Q: The target is an ABM domain-containing protein: MKIITEIVEFNVEENLSKEEFIEIVNDLELKFHSIQSGFIDTELLYDEKSQKWIMIQHWESIEDLKSASSKMFKDSSTEKFRKALKNQTVKMNIIPQIKSWKL

The starting design is an 82-residue minibinder: GELQRLLEAAAERVLRRARELARREGFEGVTWEKIKRIVARVFEELAPDLPESQLNFFEAVTYSIVAYDVREDYKAAEAAAQ

Predicted complex (target, then binder):
Amino acid sequence: MKIITEIVEFNVEENLSKEEFIEIVNDLELKFHSIQSGFIDTELLYDEKSQKWIMIQHWESIEDLKSASSKMFKDSSTEKFRKALKNQTVKMNIIPQIKSWKL
Amino acid sequence: GELQRLLEAAAERVLRRARELARREGFEGVTWEKIKRIVARVFEELAPDLPESQLNFFEAVTYSIVAYDVREDYKAAEAAAQ
């Protein structure tokens, strides 16, 4: 199976600072993603120009990504993250990786 | 679990309808706005009690899964045309 790249773009609730949101993501990564089958890594970005956050994640398979996604709705470890996202701003793309270079 | 089955069922229904759309109108007919409407209708059918504050996340997940599968369909069609 091809490595799958997950790209999520969103705004964060206005009552949260960047530092507060980064800590929420740290908690999400350590408590939720770290134990998901097929999870590889997460990259968190903030685009100052658009004022949007971007999460880039890699998965060993589309099946692993689908399984983890279904758990995110209910798992208590994801609640802070889910509540931090500004409603109606989430856009997600799932794209198979063609090639990567680790130099 | 029961939520995993819901997401899988939603993705299946949306994908089926997206493929029908692609057959009728071509790949260009499978737009974000049309898929968003299909997703909304499917979630109304399968999970009418899901809070609206959480619908955007599930809609995004469902759209992304369907877009992945439609892209694989397109690549297979291009390969077959060689």

How does it sit on the target?

A: Mostly through its third helix. There, N56 hydrogen-bonds to the backbone of the target's Q88, T89 and V90 loop. Binder F57, F58, A60 and V61 rest on target M72, F73, V90 and M92 respectively, while Y68 nestles among target I4, I62, I94 and P96. From the first helix, Q4 and L7 lean on target S70. These structures and all the binding changes that follow are computed predictions, not measurements.

Q: With that as the template, what does N56Y+F58V+D69Q do in the first round?

A: N56 holds the target loop, F58 meets target F73, and D69 grazes target K66. Predicted affinity is lower, so the template stays. The variant cannot be placed reliably on the target, and no single change can be blamed.

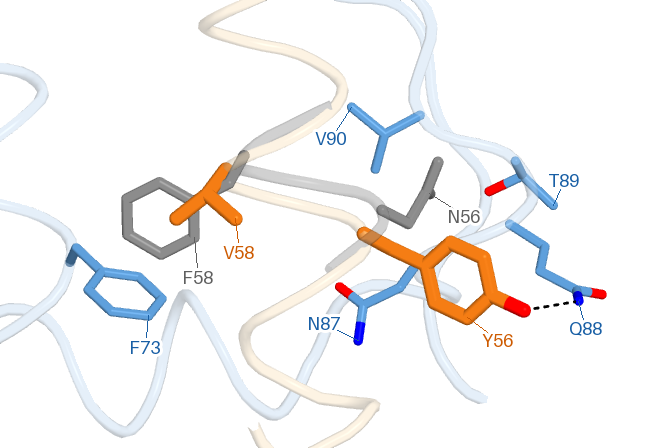
N56Y and F58V near target F73 and N87 to V90, with old side chains gray, new ones orange and target residues blue. Here and below, any dashes link polar atoms that lie close in one sampled model; the description keeps to bonds found in a majority of the models.

Q: What about Q54N, in the third helix?

A: Q54 has no lasting contact with the target. The change raises predicted affinity and enters the template. N54 only brushes target R82, but nearby N56 now also packs against target V90, so the shorter side chain may help this stretch settle.

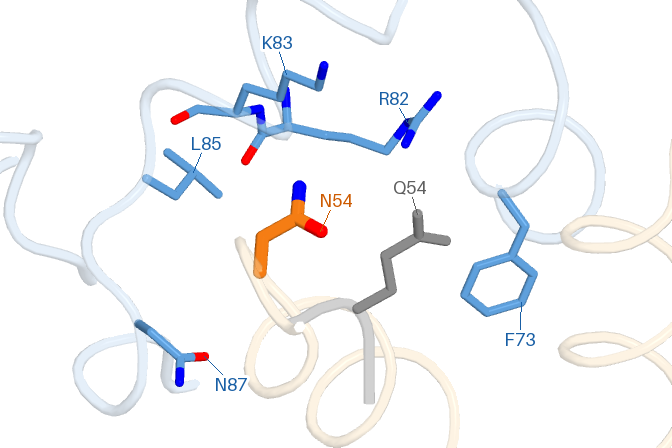
Q54N beside target F73, R82, L85 and N87.

Q: And N54Y at the same position?

A: N54 sits at the fringe of target R82. With tyrosine, predicted affinity is lower, and asparagine stays. The ring makes the same glancing contact, and binder Q4 gains contacts with target S70 and K74, so the contacts don't explain the loss.

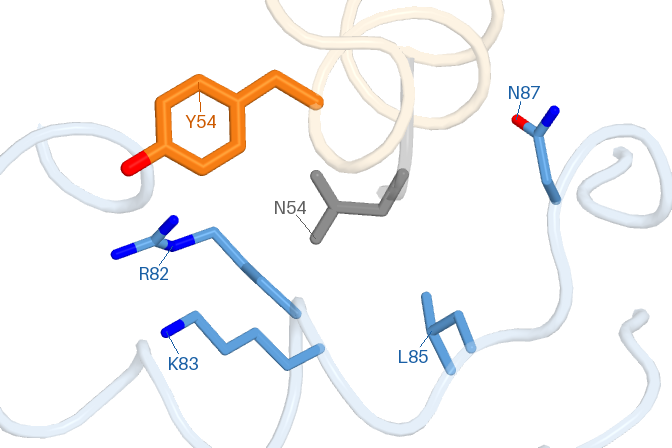
N54Y beside target R82, K83, L85 and N87.

Q: How does E52Q+E59D fare?

A: These third-helix glutamates lightly touch target N87 and Q88 respectively. The pair lowers predicted affinity and is dropped. No dependable binding arrangement emerges. Removing a charge could matter, as could aspartate's weaker preference for helices, but both ideas are conjecture.

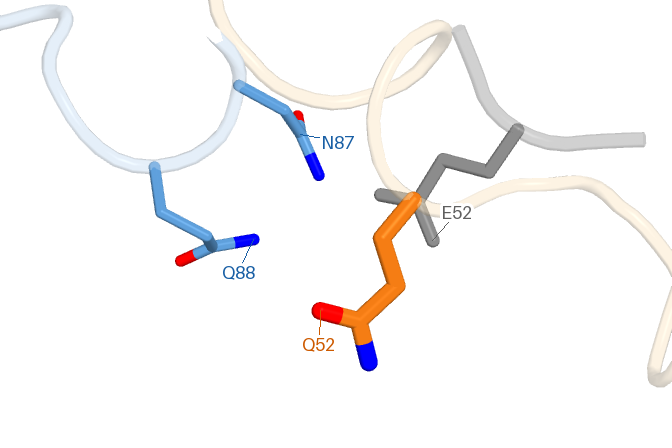
E52Q near target N87 and Q88, with the variant laid onto the template's pose.

Q: What happens with L7F+W32P+F57L?

A: In the template, L7 lies against target F73, W32 in the second helix has no steady partner on the target, and F57 contacts target M72, R82 and L85. Predicted affinity is much higher, and all three changes carry forward. F7 spreads over target S69, S70 and F73, L57 fits against F73, R82 and L85, and P32 stays off the interface. The two hydrophobic replacements may enclose target F73 better, though this round cannot divide the credit.

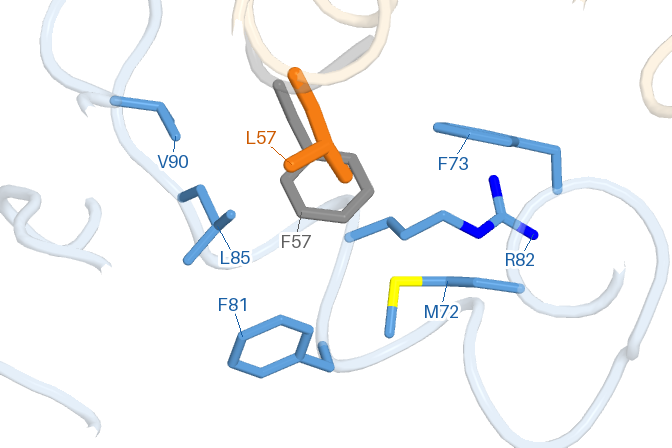
F57L among target M72, F73, R82 and L85.

Q: What does D69W do, farther along the third helix?

A: D69 now forms a salt bridge with target K66. Tryptophan gives much lower predicted affinity, so aspartate remains. The ring reaches target I62, but that hydrophobic contact apparently cannot replace the pairing of opposite charges.

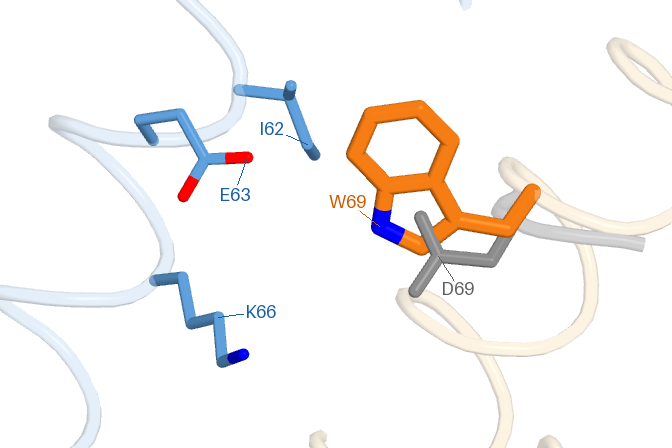
D69W near target I62, E63 and K66.

Q: And L3M, in the first helix?

A: L3 rests on target F73. Predicted affinity comes out lower, and the template keeps leucine. Methionine finds no steady contact, and binder Q4 and F7 lose their hold on target S70. The more flexible side chain may anchor this helix less well.

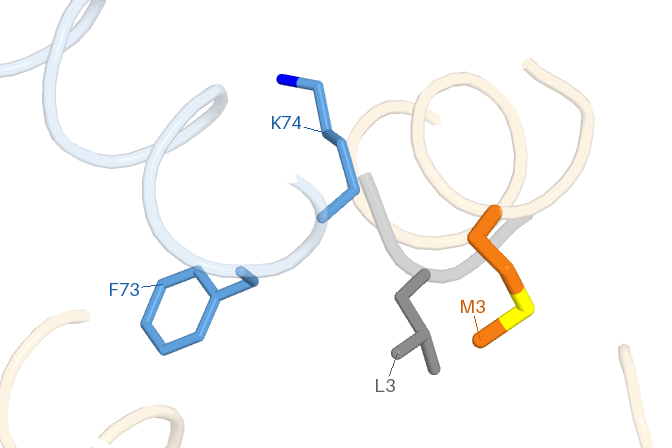
L3M beside target F73 and K74.

Q: What comes of N56H+D69Q+R71V?

A: All three original residues make polar links to the target: N56 to the backbone of Q88, T89 and V90, D69 to K66, and R71 to the backbone of I94. Predicted affinity is far lower, and the set is discarded. H56 still lies against the loop but hydrogen-bonds only to V90, Q69 merely skims K66, and V71 loses contact. Weakening several anchors at once is the likely cause, with each one's share unknown.

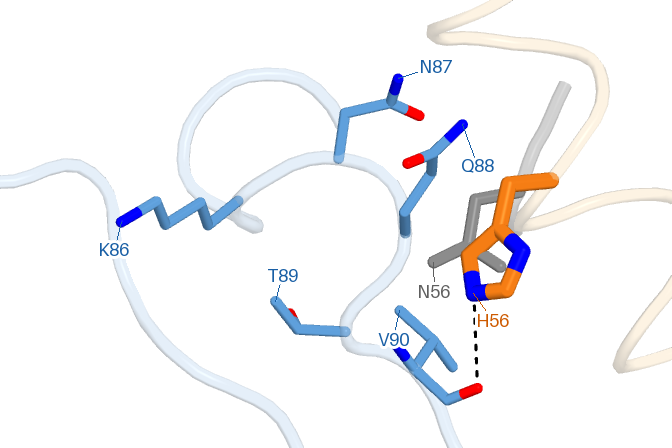
N56H against the target loop from K86 to V90.

Q: How about I65L?

A: Binder I65, in the third helix, presses on target L65 and K66. Its isomer has lower predicted affinity and is not kept. The leucine still meets target K66 but trades target L65 for I94, which suggests that where the side chain branches matters to the fit.

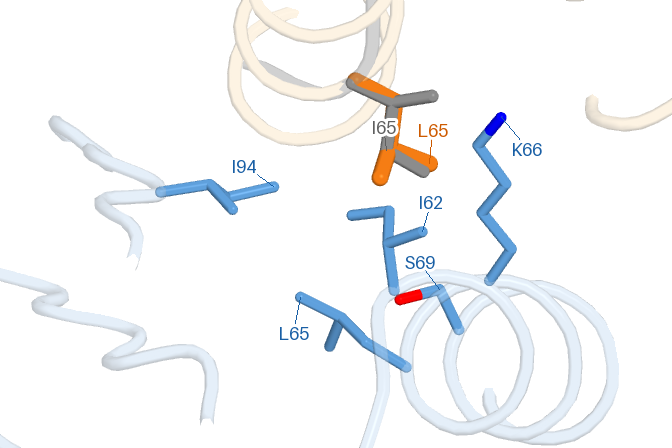
Binder I65L among target I62, L65, K66 and I94.

Q: What does the round with F58L+S64G show?

A: F58 lies on target F73, and S64 against the target strand at M92 and I94. Predicted affinity is higher, making this the template. L58 keeps the F73 contact, while G64 hardly touches the strand. Elsewhere, binder Q4 shifts its hydrogen bond from target S70 to the F73 backbone, and binder K36 bonds to target Q88. Smaller residues may let the helix seat more comfortably, but neither change is tested alone.

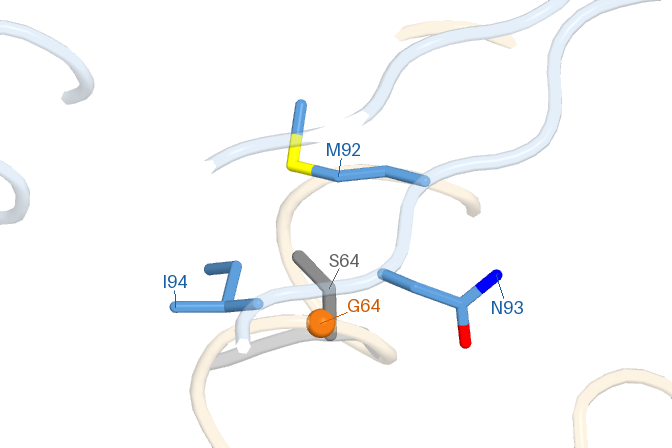
S64G facing target M92, N93 and I94.

Q: And L55E?

A: L55, in the third helix, just grazes target N87. Predicted affinity is about the same, so leucine stays. Glutamate grazes the same residue, and this peripheral position seems to accept either a hydrophobic or an acidic side chain.

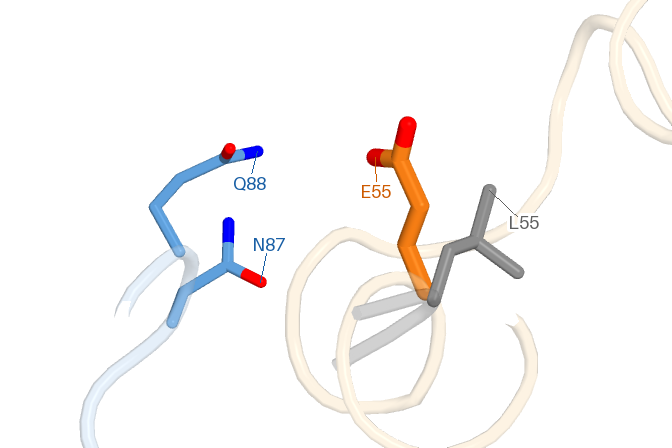
L55E near target N87 and Q88.

Q: What if F7L restores the starting residue there?

A: In this template, F7 packs against target F73. The reversal lowers predicted affinity, and phenylalanine is retained. Leucine touches both S70 and F73 on the target, so a missing partner is not the explanation. An aromatic ring may simply offer F73 a broader surface.

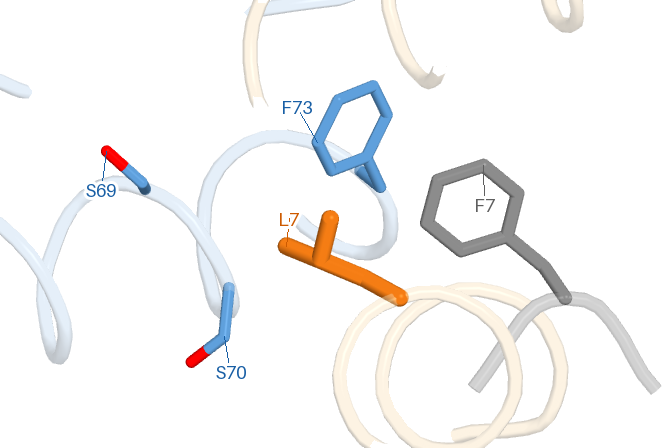
F7L near target S69, S70 and F73, with the old binder laid onto the new pose.

Q: What does V61F do in the middle of the third helix?

A: V61 contacts target F73 and M92. Predicted affinity is essentially unchanged, and valine stays. Phenylalanine keeps both partners and adds target S69, so there appears to be room for a ring but little reward for it.

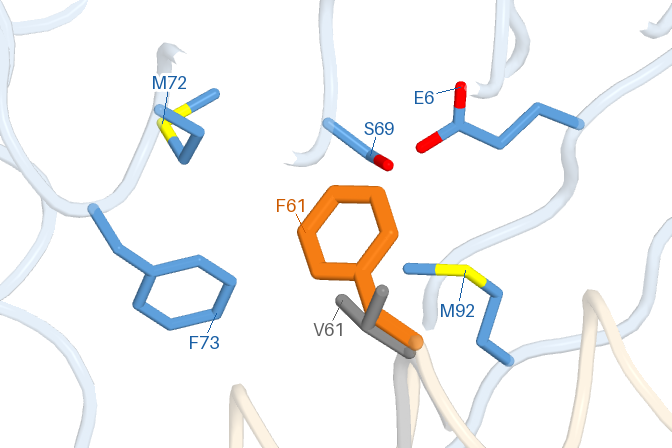
V61F among target S69, M72, F73 and M92.

Q: How does E52K+L58F+E72R compare?

A: E52 brushes target N87, L58 sits on target F73, and E72 skims target P96. This combination has lower predicted affinity, leaving the template as it is. K52 makes a backbone hydrogen bond with N87, and F58 still meets F73, but R72 brings its positive charge close to target K66. Repulsion is a plausible cost, though the other two changes may contribute.

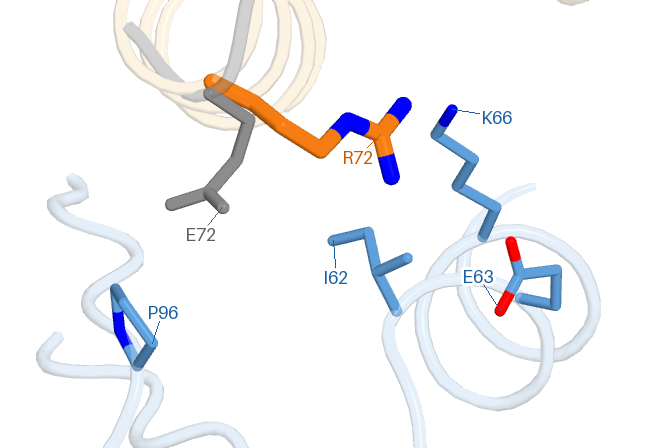
E72R near target I62, E63, K66 and P96.

Q: And R19D+L57W+V61F?

A: R19, in the first helix, lies near the similarly charged target K66. L57 contacts target F73, R82 and L85, and V61 meets F73 and M92. Predicted affinity is much lower, and none of the changes is adopted. D19 has no stable contact, F61 again adds target S69, and W57 reaches target V8, M72, F73, F81, L85, V90 and M92. Since V61F alone is neutral, tryptophan may be crowding the site, perhaps together with F61, although an effect of R19D cannot be excluded.

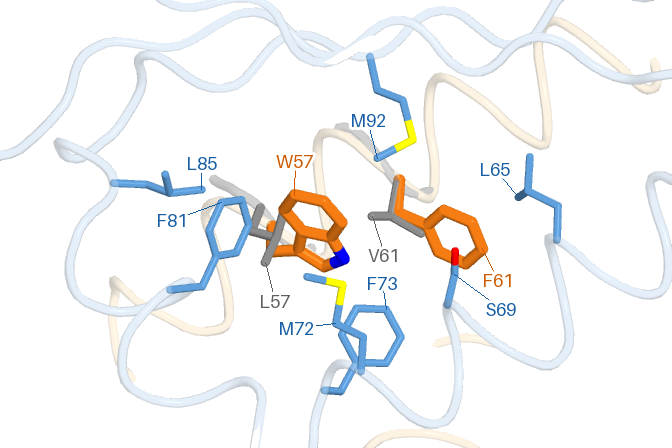
L57W and V61F among target S69, M72, F73, F81, L85 and M92.

Q: What about V14A, in the first helix?

A: V14 makes no sustained contact with the target. Predicted affinity is higher with alanine, which joins the template. A14 is also off the interface, but binder L3 returns to target F73 and Q4 to target S70, while R19 moves away from target K66. The hydrogen bonds to the target's F73 backbone and from binder K36 to target Q88 are lost. Any benefit is probably indirect, perhaps through how the first helix sits.

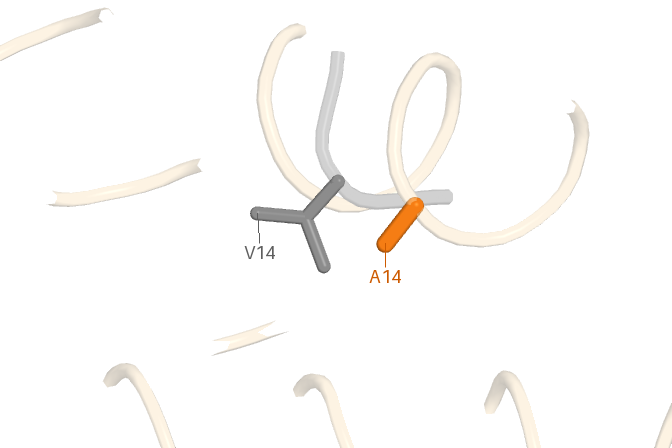
V14A, with the old binder laid onto the new pose and no target residue close enough to draw.

Q: And N56S?

A: N56 bonds to the backbone of target Q88, T89 and V90 and lies against Q88 and V90. Predicted affinity holds about level, so asparagine stays. Serine packs against target N87 instead but preserves the hydrogen bonds, suggesting that those matter more than the exact residue.

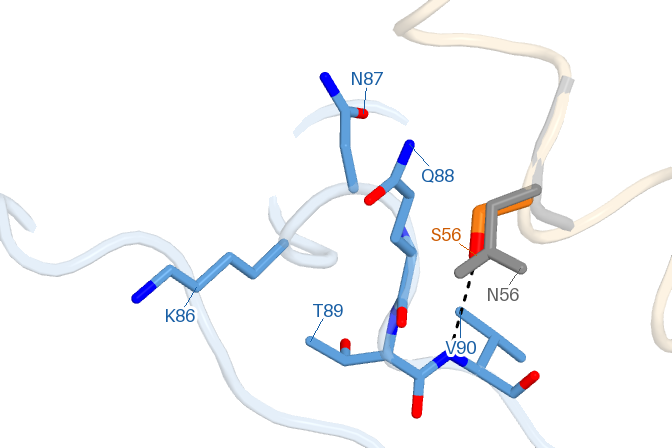
N56S against the target loop from K86 to V90.

Q: Which design ranks best overall?

A: The one carrying L7F+V14A+W32P+Q54N+F57L+F58L+S64G. Its predicted affinity is much higher than the starting design's, and its interface is modelled with confidence.

Its sequence is: GELQRLFEAAAERALRRARELARREGFEGVTPEKIKRIVARVFEELAPDLPESNLNLLEAVTYGIVAYDVREDYKAAEAAAQ

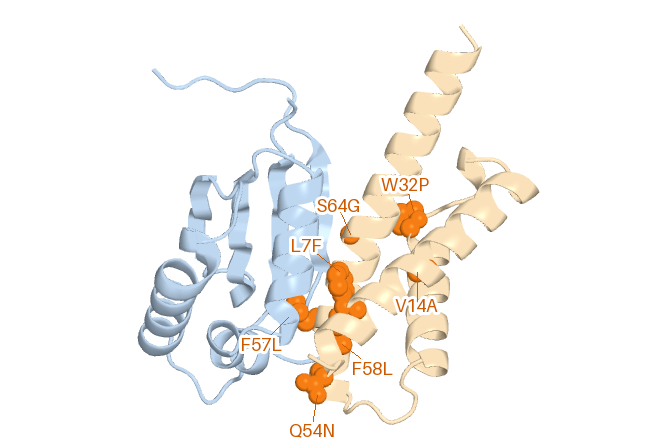
The whole final complex, with the target pale blue, the binder pale orange and side chains that differ from the start as orange spheres.

Q: So what does this target want from a binder?

A: The predictions favor a well-fitted hydrophobic cluster around target F73: leucine at binder position 3, phenylalanine at 7, valine or phenylalanine at 61, and leucines at 57 and 58, though those two are only tested alongside other changes. Farther along, isoleucine is preferred to leucine at 65, and glycine is accommodated at 64. Binder Y68 covers target I4, I62, I94 and P96, but is never varied.

They also favor polar anchors on either side of that cluster: asparagine or serine at 56 for the target's Q88 to V90 backbone, aspartate at 69 for target K66, and possibly arginine at 71 for the target's I94 backbone. Outside the main contacts, the smaller A14 and N54 do best.

Variants with rings at 56, tryptophan at 57, no acid at 69 or an added positive charge near target K66 all have lower predicted affinity, although most of that evidence comes from combined changes. Touching more of the target is not enough to justify a larger side chain.